Client: What is the starting design, and how does it sit on its target?

Consultant: It is a nanobody against the sulfur carrier protein ThiS from Tindallia magadiensis, and the predictions give it no reliable placement. Every structure and binding effect here is computed, with no experimental measurement behind it. Numbering runs sequentially along each chain, without an antibody scheme.

Target: MMIKVYVKWMTENEKIEMVEIEENTSVGELLRSFEKKDKDYMVVINGKSRLLDHILQDEDEVKLFLLMAGG

Starting nanobody: QVQLVESGGGLVQAGGSLRLSCAASGFTSDPLLYRWYRQAPGKEREWVAAINVLTDGTYYADSVKGRFTISRDNAKNTVYLQMNSLKPEDTAVYYCNVIGEDEDGEVDAYWGQGTQVTVSA

This is the structural model for those sequences.
Amino acid sequence: MMIKVYVKWMTENEKIEMVEIEENTSVGELLRSFEKKDKDYMVVINGKSRLLDHILQDEDEVKLFLLMAGG
Amino acid sequence: QVQLVESGGGLVQAGGSLRLSCAASGFTSDPLLYRWYRQAPGKEREWVAAINVLTDGTYYADSVKGRFTISRDNAKNTVYLQMNSLKPEDTAVYYCNVIGEDEDGEVDAYWGQGTQVTVSA
Repeated sequence: MMIKVYVKWMTENEKIEMVEIEENTSVGELLRSFEKKDKDYMVVINGKSRLLDHILQDEDEVKLFLLMAGG
Repeated sequence: QVQLVESGGGLVQAGGSLRLSCAASGFTSDPLLYRWYRQAPGKEREWVAAINVLTDGTYYADSVKGRFTISRDNAKNTVYLQMNSLKPEDTAVYYCNVIGEDEDGEVDAYWGQGTQVTVSA
């Protein structure tokens, strides 16, 4: 079963993507699908900070903040 | 309105120490992430340190590991940067950056105005 999540990359040029993923996909799995190092980000979903094992839900808004930004 | 006030900058000789503070106000809940950045004249702004409030994990740029320590006072919504063994190359404007929820319910990043640190040889 596919769900929709909305990914906001909280960089200088904020980018919003709608992503369709399988049910029971974790935050860590999502980041790896974008070829991102999961340790580089703080993840905020629906106003709350989440760990990488958090399971995404349909319509989740996922904001990704760099912990170690190359600025 | 969200406000970030940095303090503690100044002029110090190489090998010396400074402690920077950033007091955060106007967030509707406790901040989620505190970060320090710096920008030297003619250079791009670079990340220095971060502390994740959920995990209490601390993170540092390689150039400052072992010399700088980030910490926070949860009761005061204040983040600190203890800078030891300072070098002339640490000279920069240091910026506080805070991720938190504003009065509109949005979680976003907020920047302070910066505090100057100058390290003389």

Client: What happens if the binder takes arginine 35 to glycine in CDR1, leucine 54 to methionine in CDR2, and isoleucine 99 to lysine and valine 107 to isoleucine in CDR3?

Consultant: That variant underperforms the start in silico and is dropped. It trades a long, charged side chain for flexible glycine and puts a charge at a hydrophobic position, but with neither design reliably placed, no single swap can be blamed.

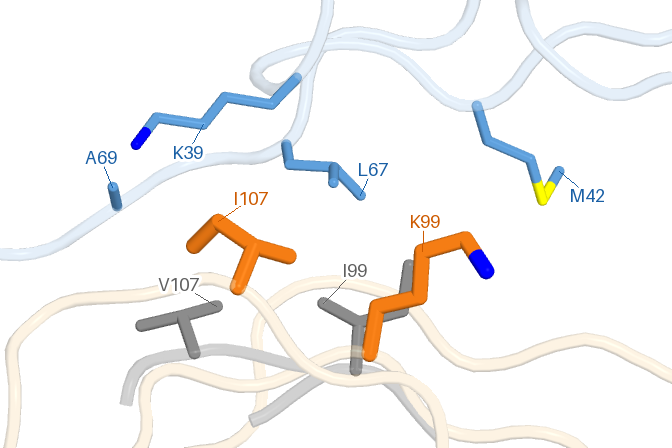
Valine 107 to isoleucine and isoleucine 99 to lysine, with the old binder laid onto the new pose, old side chains gray, new ones orange, and target Lys39, Met42, Leu67 and Ala69 blue. These views use one predicted model apiece and draw its polar contacts as dashes; the discussion ignores those that don't recur across predictions.

Client: And leucine 54 to valine by itself?

Consultant: Predicted affinity is essentially unchanged, so the start remains the current lead. The side chain gets shorter and stays hydrophobic, and the pose is still uncertain.

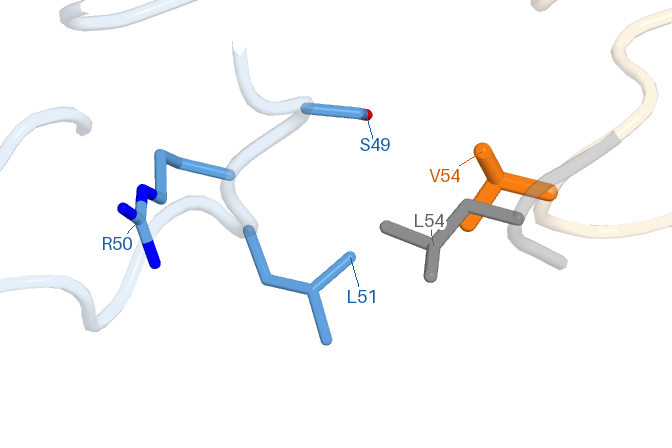
Leucine 54 to valine, with target Ser49, Arg50 and Leu51.

Client: Suppose CDR1 gets leucine 32 to isoleucine, leucine 33 to phenylalanine and arginine 35 to asparagine, alongside isoleucine 99 to threonine.

Consultant: The combination scores below the current lead. CDR1 gains bulk and loses a charge while position 99 turns more polar, but there are no trustworthy contacts to show which matters.

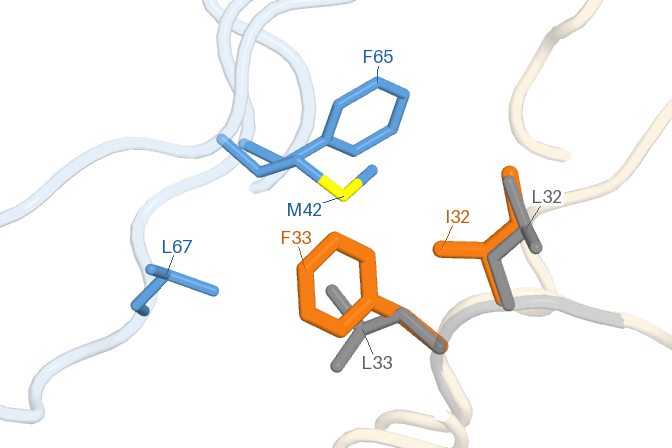
Leucine 33 to phenylalanine and leucine 32 to isoleucine, with the old binder laid onto the new pose and target Met42, Phe65 and Leu67 shown.

Client: What about isoleucine 99 to phenylalanine alone?

Consultant: Predicted affinity decreases. The binding mode remains unresolved, so I can only infer that an aromatic ring is too bulky or the wrong shape for this CDR3 position.

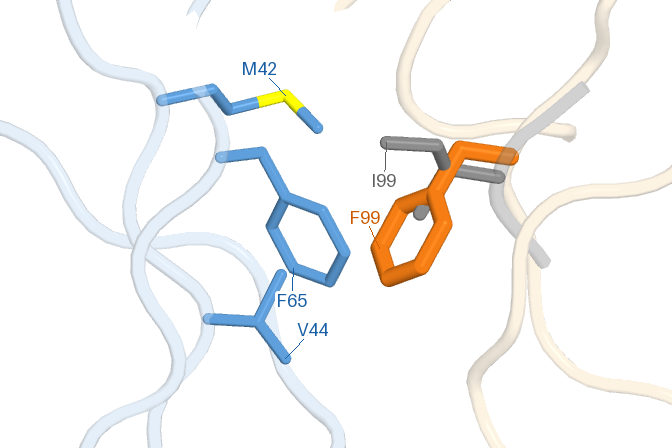
Isoleucine 99 to phenylalanine, with target Met42, Val44 and Phe65.

Client: How does leucine 33 to isoleucine fare?

Consultant: It underperforms in silico. The two are isomers, but isoleucine branches right next to the backbone, which may suit this part of CDR1 less well. No dependable pose is available to check that.

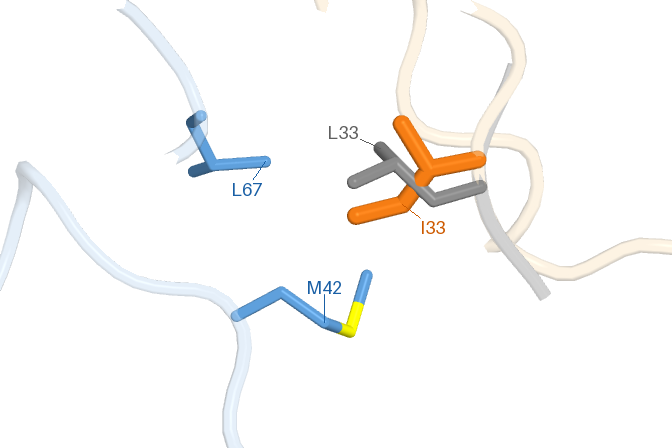
Leucine 33 to isoleucine, with target Met42 and Leu67.

Client: Next door, leucine 32 to asparagine?

Consultant: It scores level with the current lead and is not adopted. A polar amide replaces a hydrocarbon side chain, but with both designs poorly placed, the tie says little about this position's needs.

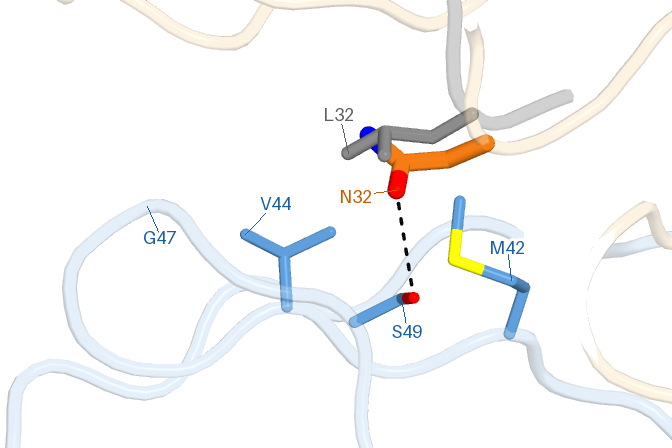
Leucine 32 to asparagine, with target Met42, Val44, Gly47 and Ser49.

Client: What if the binder combines arginine 35 to tryptophan, leucine 54 to tyrosine, isoleucine 99 to histidine and, also in CDR3, aspartate 108 to tyrosine?

Consultant: Together they decrease predicted affinity. Aromatic rings can bury a lot of surface when there is room for them, but these yield no settled pose, and their effects cannot be separated.

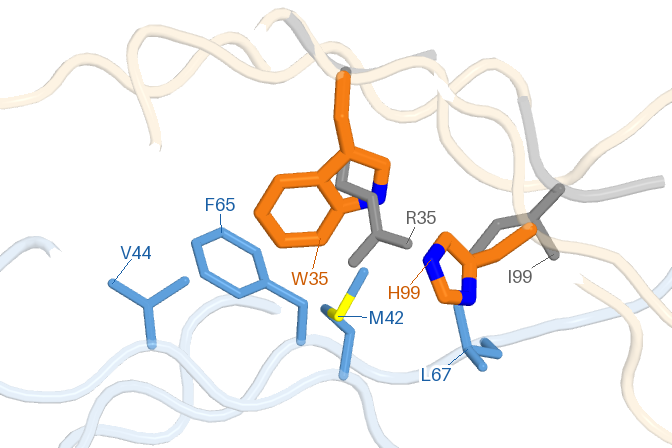
Arginine 35 to tryptophan and isoleucine 99 to histidine, with the old binder laid onto the new pose and target Met42, Val44, Phe65 and Leu67 shown.

Client: Back in CDR1, what does leucine 33 to methionine do?

Consultant: The variant ties in silico, so the start stays. Like leucine, methionine is hydrophobic and has no branch beside the backbone, which might explain why it is tolerated where isoleucine is not. Placement is still uncertain.

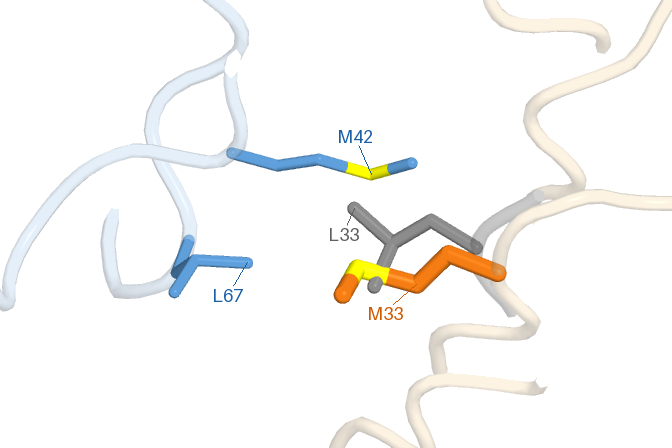
Leucine 33 to methionine, with target Met42 and Leu67.

Client: Now take leucine 54 to valine with glutamate 103 to alanine, aspartate 108 to tyrosine and alanine 109 to proline in CDR3.

Consultant: Predicted affinity holds about steady, although contacts now become readable. Binder Val54 rests against target Ser49, and Tyr108 against target Met10. Binder Pro109 grazes target Met10 and Phe65, while Ala103 has no consistent partner. These contacts do not explain the tie, and the swaps are left behind.

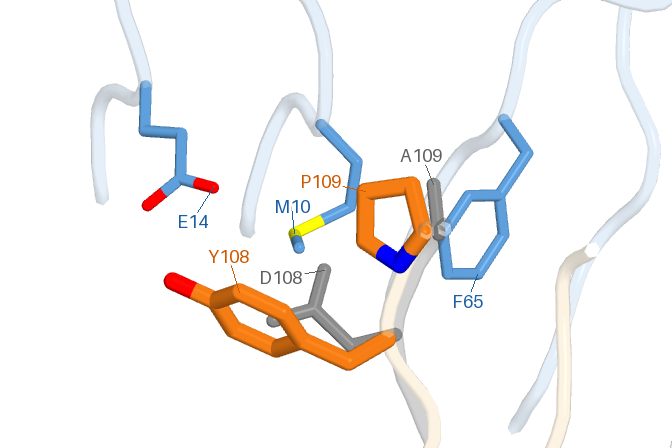
Aspartate 108 to tyrosine and alanine 109 to proline, with target Met10, Glu14 and Phe65.

Client: What about glutamate 106 to arginine, in CDR3?

Consultant: It scores neither above nor below the current lead. Reversing a charge can matter greatly beside a charged partner, but neither design is placed well enough to identify one.

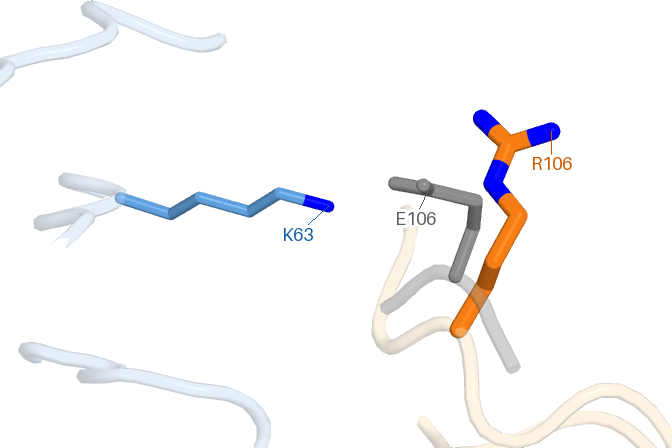
Glutamate 106 to arginine, with target Lys63.

Client: And aspartate 108 to glutamate?

Consultant: There is no appreciable change in predicted affinity. The acid reaches one carbon farther, the pose stays unresolved, and the start is still the current lead.

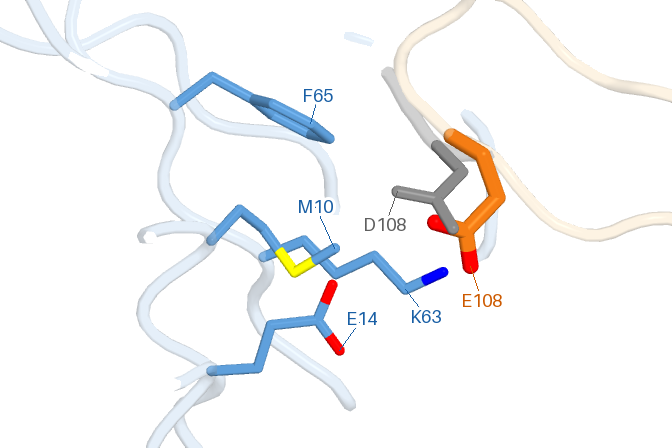
Aspartate 108 to glutamate, with target Met10, Glu14, Lys63 and Phe65.

Client: How about isoleucine 99 to valine?

Consultant: This variant outperforms the start by a wide margin in silico and becomes the current lead. Where the start has no credible pose, binder Val99 now nestles against target Met42 and Phe65, a hydrophobic patch on neighboring strands. Valine is just one carbon smaller than isoleucine, so I infer a snug site that prefers a compact, nonpolar side chain. That fits the loss with phenylalanine. It also fits the variants carrying lysine, threonine or histidine here, though those include other swaps.

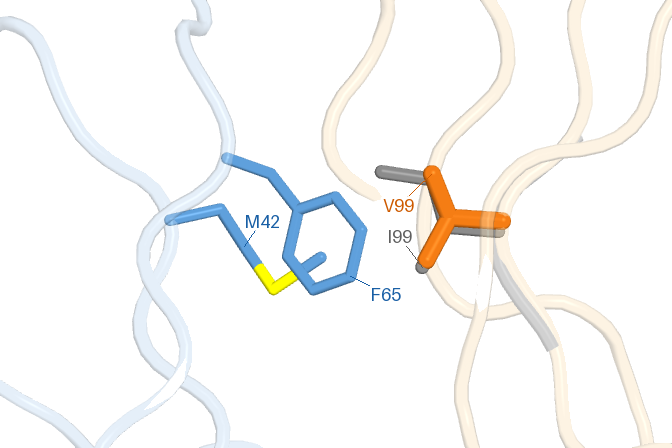
Isoleucine 99 to valine, with target Met42 and Phe65.

Client: With Val99 in place, what does alanine 109 to proline do?

Consultant: It performs about the same in silico and is not kept. Binder Ala109 only brushes target Phe65, and proline adds an equally faint touch on target Met10. Elsewhere, binder Asp108 gains a salt bridge to target Lys63, while Val99 loses its packing against target Met42. The stiffer backbone may shift the loop so that gain and loss cancel.

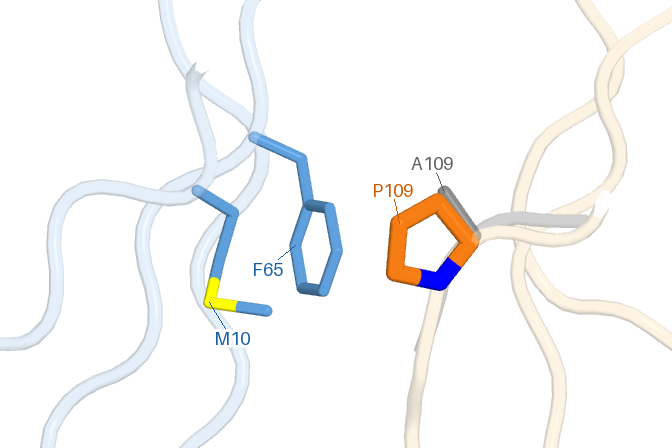
Alanine 109 to proline, with target Met10 and Phe65.

Client: Over in CDR2, threonine 55 to methionine?

Consultant: Predicted affinity decreases, so threonine stays. Either side chain merely skims target Leu51, but with methionine, the neighboring binder Leu54 loses its hold on target Ser49 and Leu51. The longer side chain seems to disturb the loop without adding useful contact of its own.

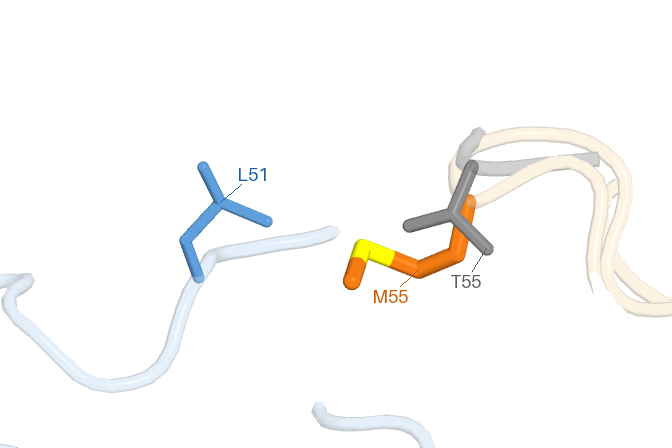
Threonine 55 to methionine, with target Leu51.

Client: And alanine 50 to serine, also in CDR2?

Consultant: It scores above the current lead and takes its place. Binder Ala50 hardly reaches target Leu67, whereas Ser50 lies against that loop residue and hydrogen-bonds to its backbone. The likely benefit is that a small hydroxyl satisfies a backbone polar group while adding little bulk.

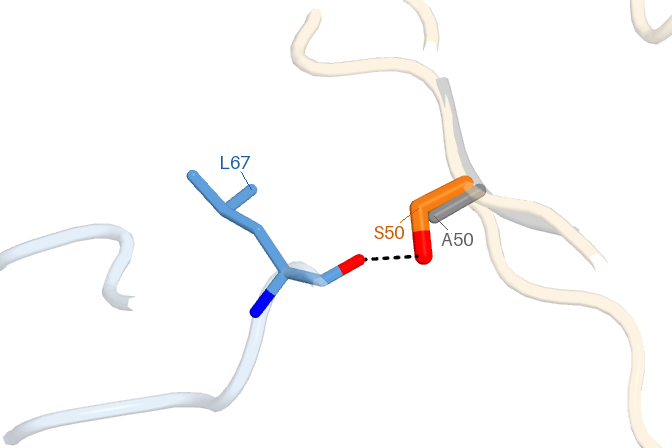
Alanine 50 to serine, with target Leu67.

Client: What comes of valine 107 to aspartate?

Consultant: The variant underperforms in silico, and valine is retained. Binder Val107 sits against target Val44, Gly47 and Phe65, with its backbone hydrogen-bonded to target Lys63. Aspartate keeps that bond and the Val44 contact but loses Gly47 and Phe65. A carboxylate is costly to strip of water, so it probably suits this largely nonpolar surface poorly.

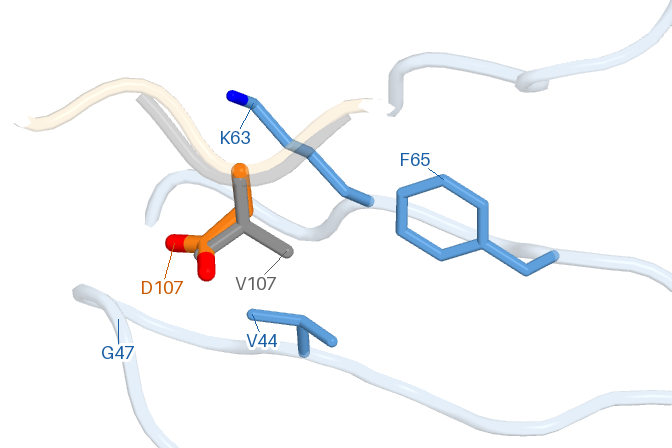
Valine 107 to aspartate, with target Val44, Gly47, Lys63 and Phe65.

Client: What about glycine 57 to aspartate in CDR2, together with glutamate 101 to methionine, aspartate 108 to glutamate and alanine 109 to proline in CDR3?

Consultant: Predicted affinity increases, and this variant becomes the current lead. Binder Met101 leans on target Gly47, where glutamate has no steady contact. Binder Glu108 exchanges aspartate's light touch on target Met10 and Phe65 for a salt bridge to Lys63, though it also approaches the like-charged target Glu14. Pro109 grazes target Met10 as well as Phe65, and position 57 has no lasting contact either way. Binder Val99 again loses target Met42.

The new packing and salt bridge plausibly outweigh the costs, but no swap can take the credit. Those at 108 and 109 are each neutral alone on earlier leads, and the others are untested alone.

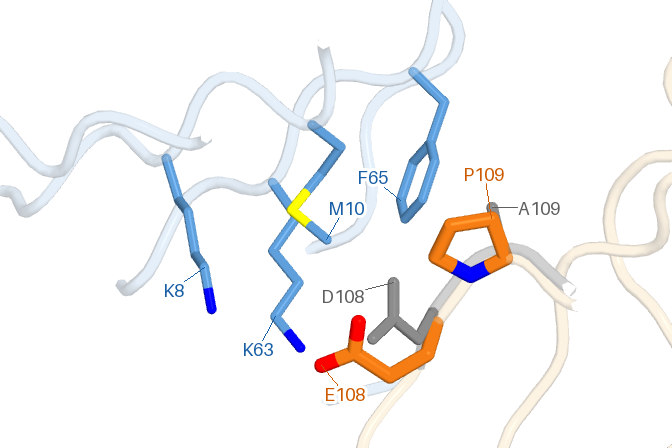
Aspartate 108 to glutamate and alanine 109 to proline, with target Lys8, Met10, Lys63 and Phe65.

Client: Which design is best overall?

Consultant: That last variant, which carries Ser50, Asp57, Val99, Met101, Glu108 and Pro109. It scores far above the start, with moderate confidence in its predicted interface.

Final nanobody: QVQLVESGGGLVQAGGSLRLSCAASGFTSDPLLYRWYRQAPGKEREWVASINVLTDDTYYADSVKGRFTISRDNAKNTVYLQMNSLKPEDTAVYYCNVVGMDEDGEVEPYWGQGTQVTVSA

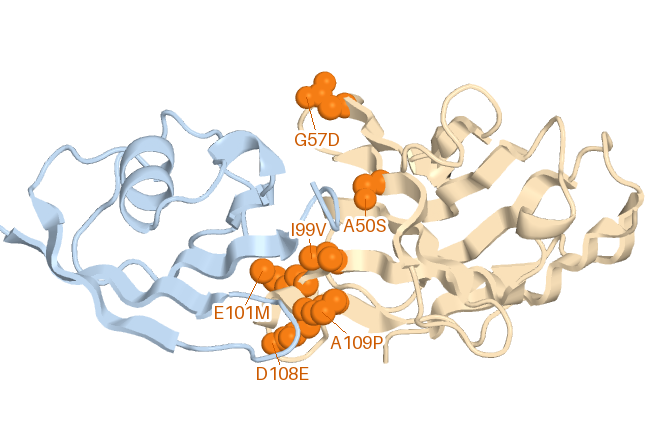
The whole complex, with the target pale blue, the binder pale orange and side chains that differ from the start as orange spheres.

Client: So what does this target want from a binder?

Consultant: The predictions favor close hydrophobic contact with its strands around Met42, Val44 and Phe65. On the binder, that means compact valines at 99 and 107, with Leu32 and Leu33 covering target Met42. Binder Leu54 and Met101 extend the packing to the target loop running from Gly47 to Leu51.

Toward the target's tail, they favor backbone hydrogen bonds, from binder Arg35 to target Leu66 and from a small hydroxyl at 50 to target Leu67. Binder Leu33, Asn52, Tyr59 and framework Trp47 pack along the stretch from target Leu67 to Ala69. Acids at binder 106 and 108 pair with target Lys63, though their benefit is less certain, since they also lie near target Glu61 and Glu14, respectively.

The predictions argue against anything bulkier than valine at binder position 99, aspartate at 107, methionine at 55 and isoleucine at 33. Every variant replacing binder Arg35 also scores lower, though always with other swaps, so keeping it is the cautious choice.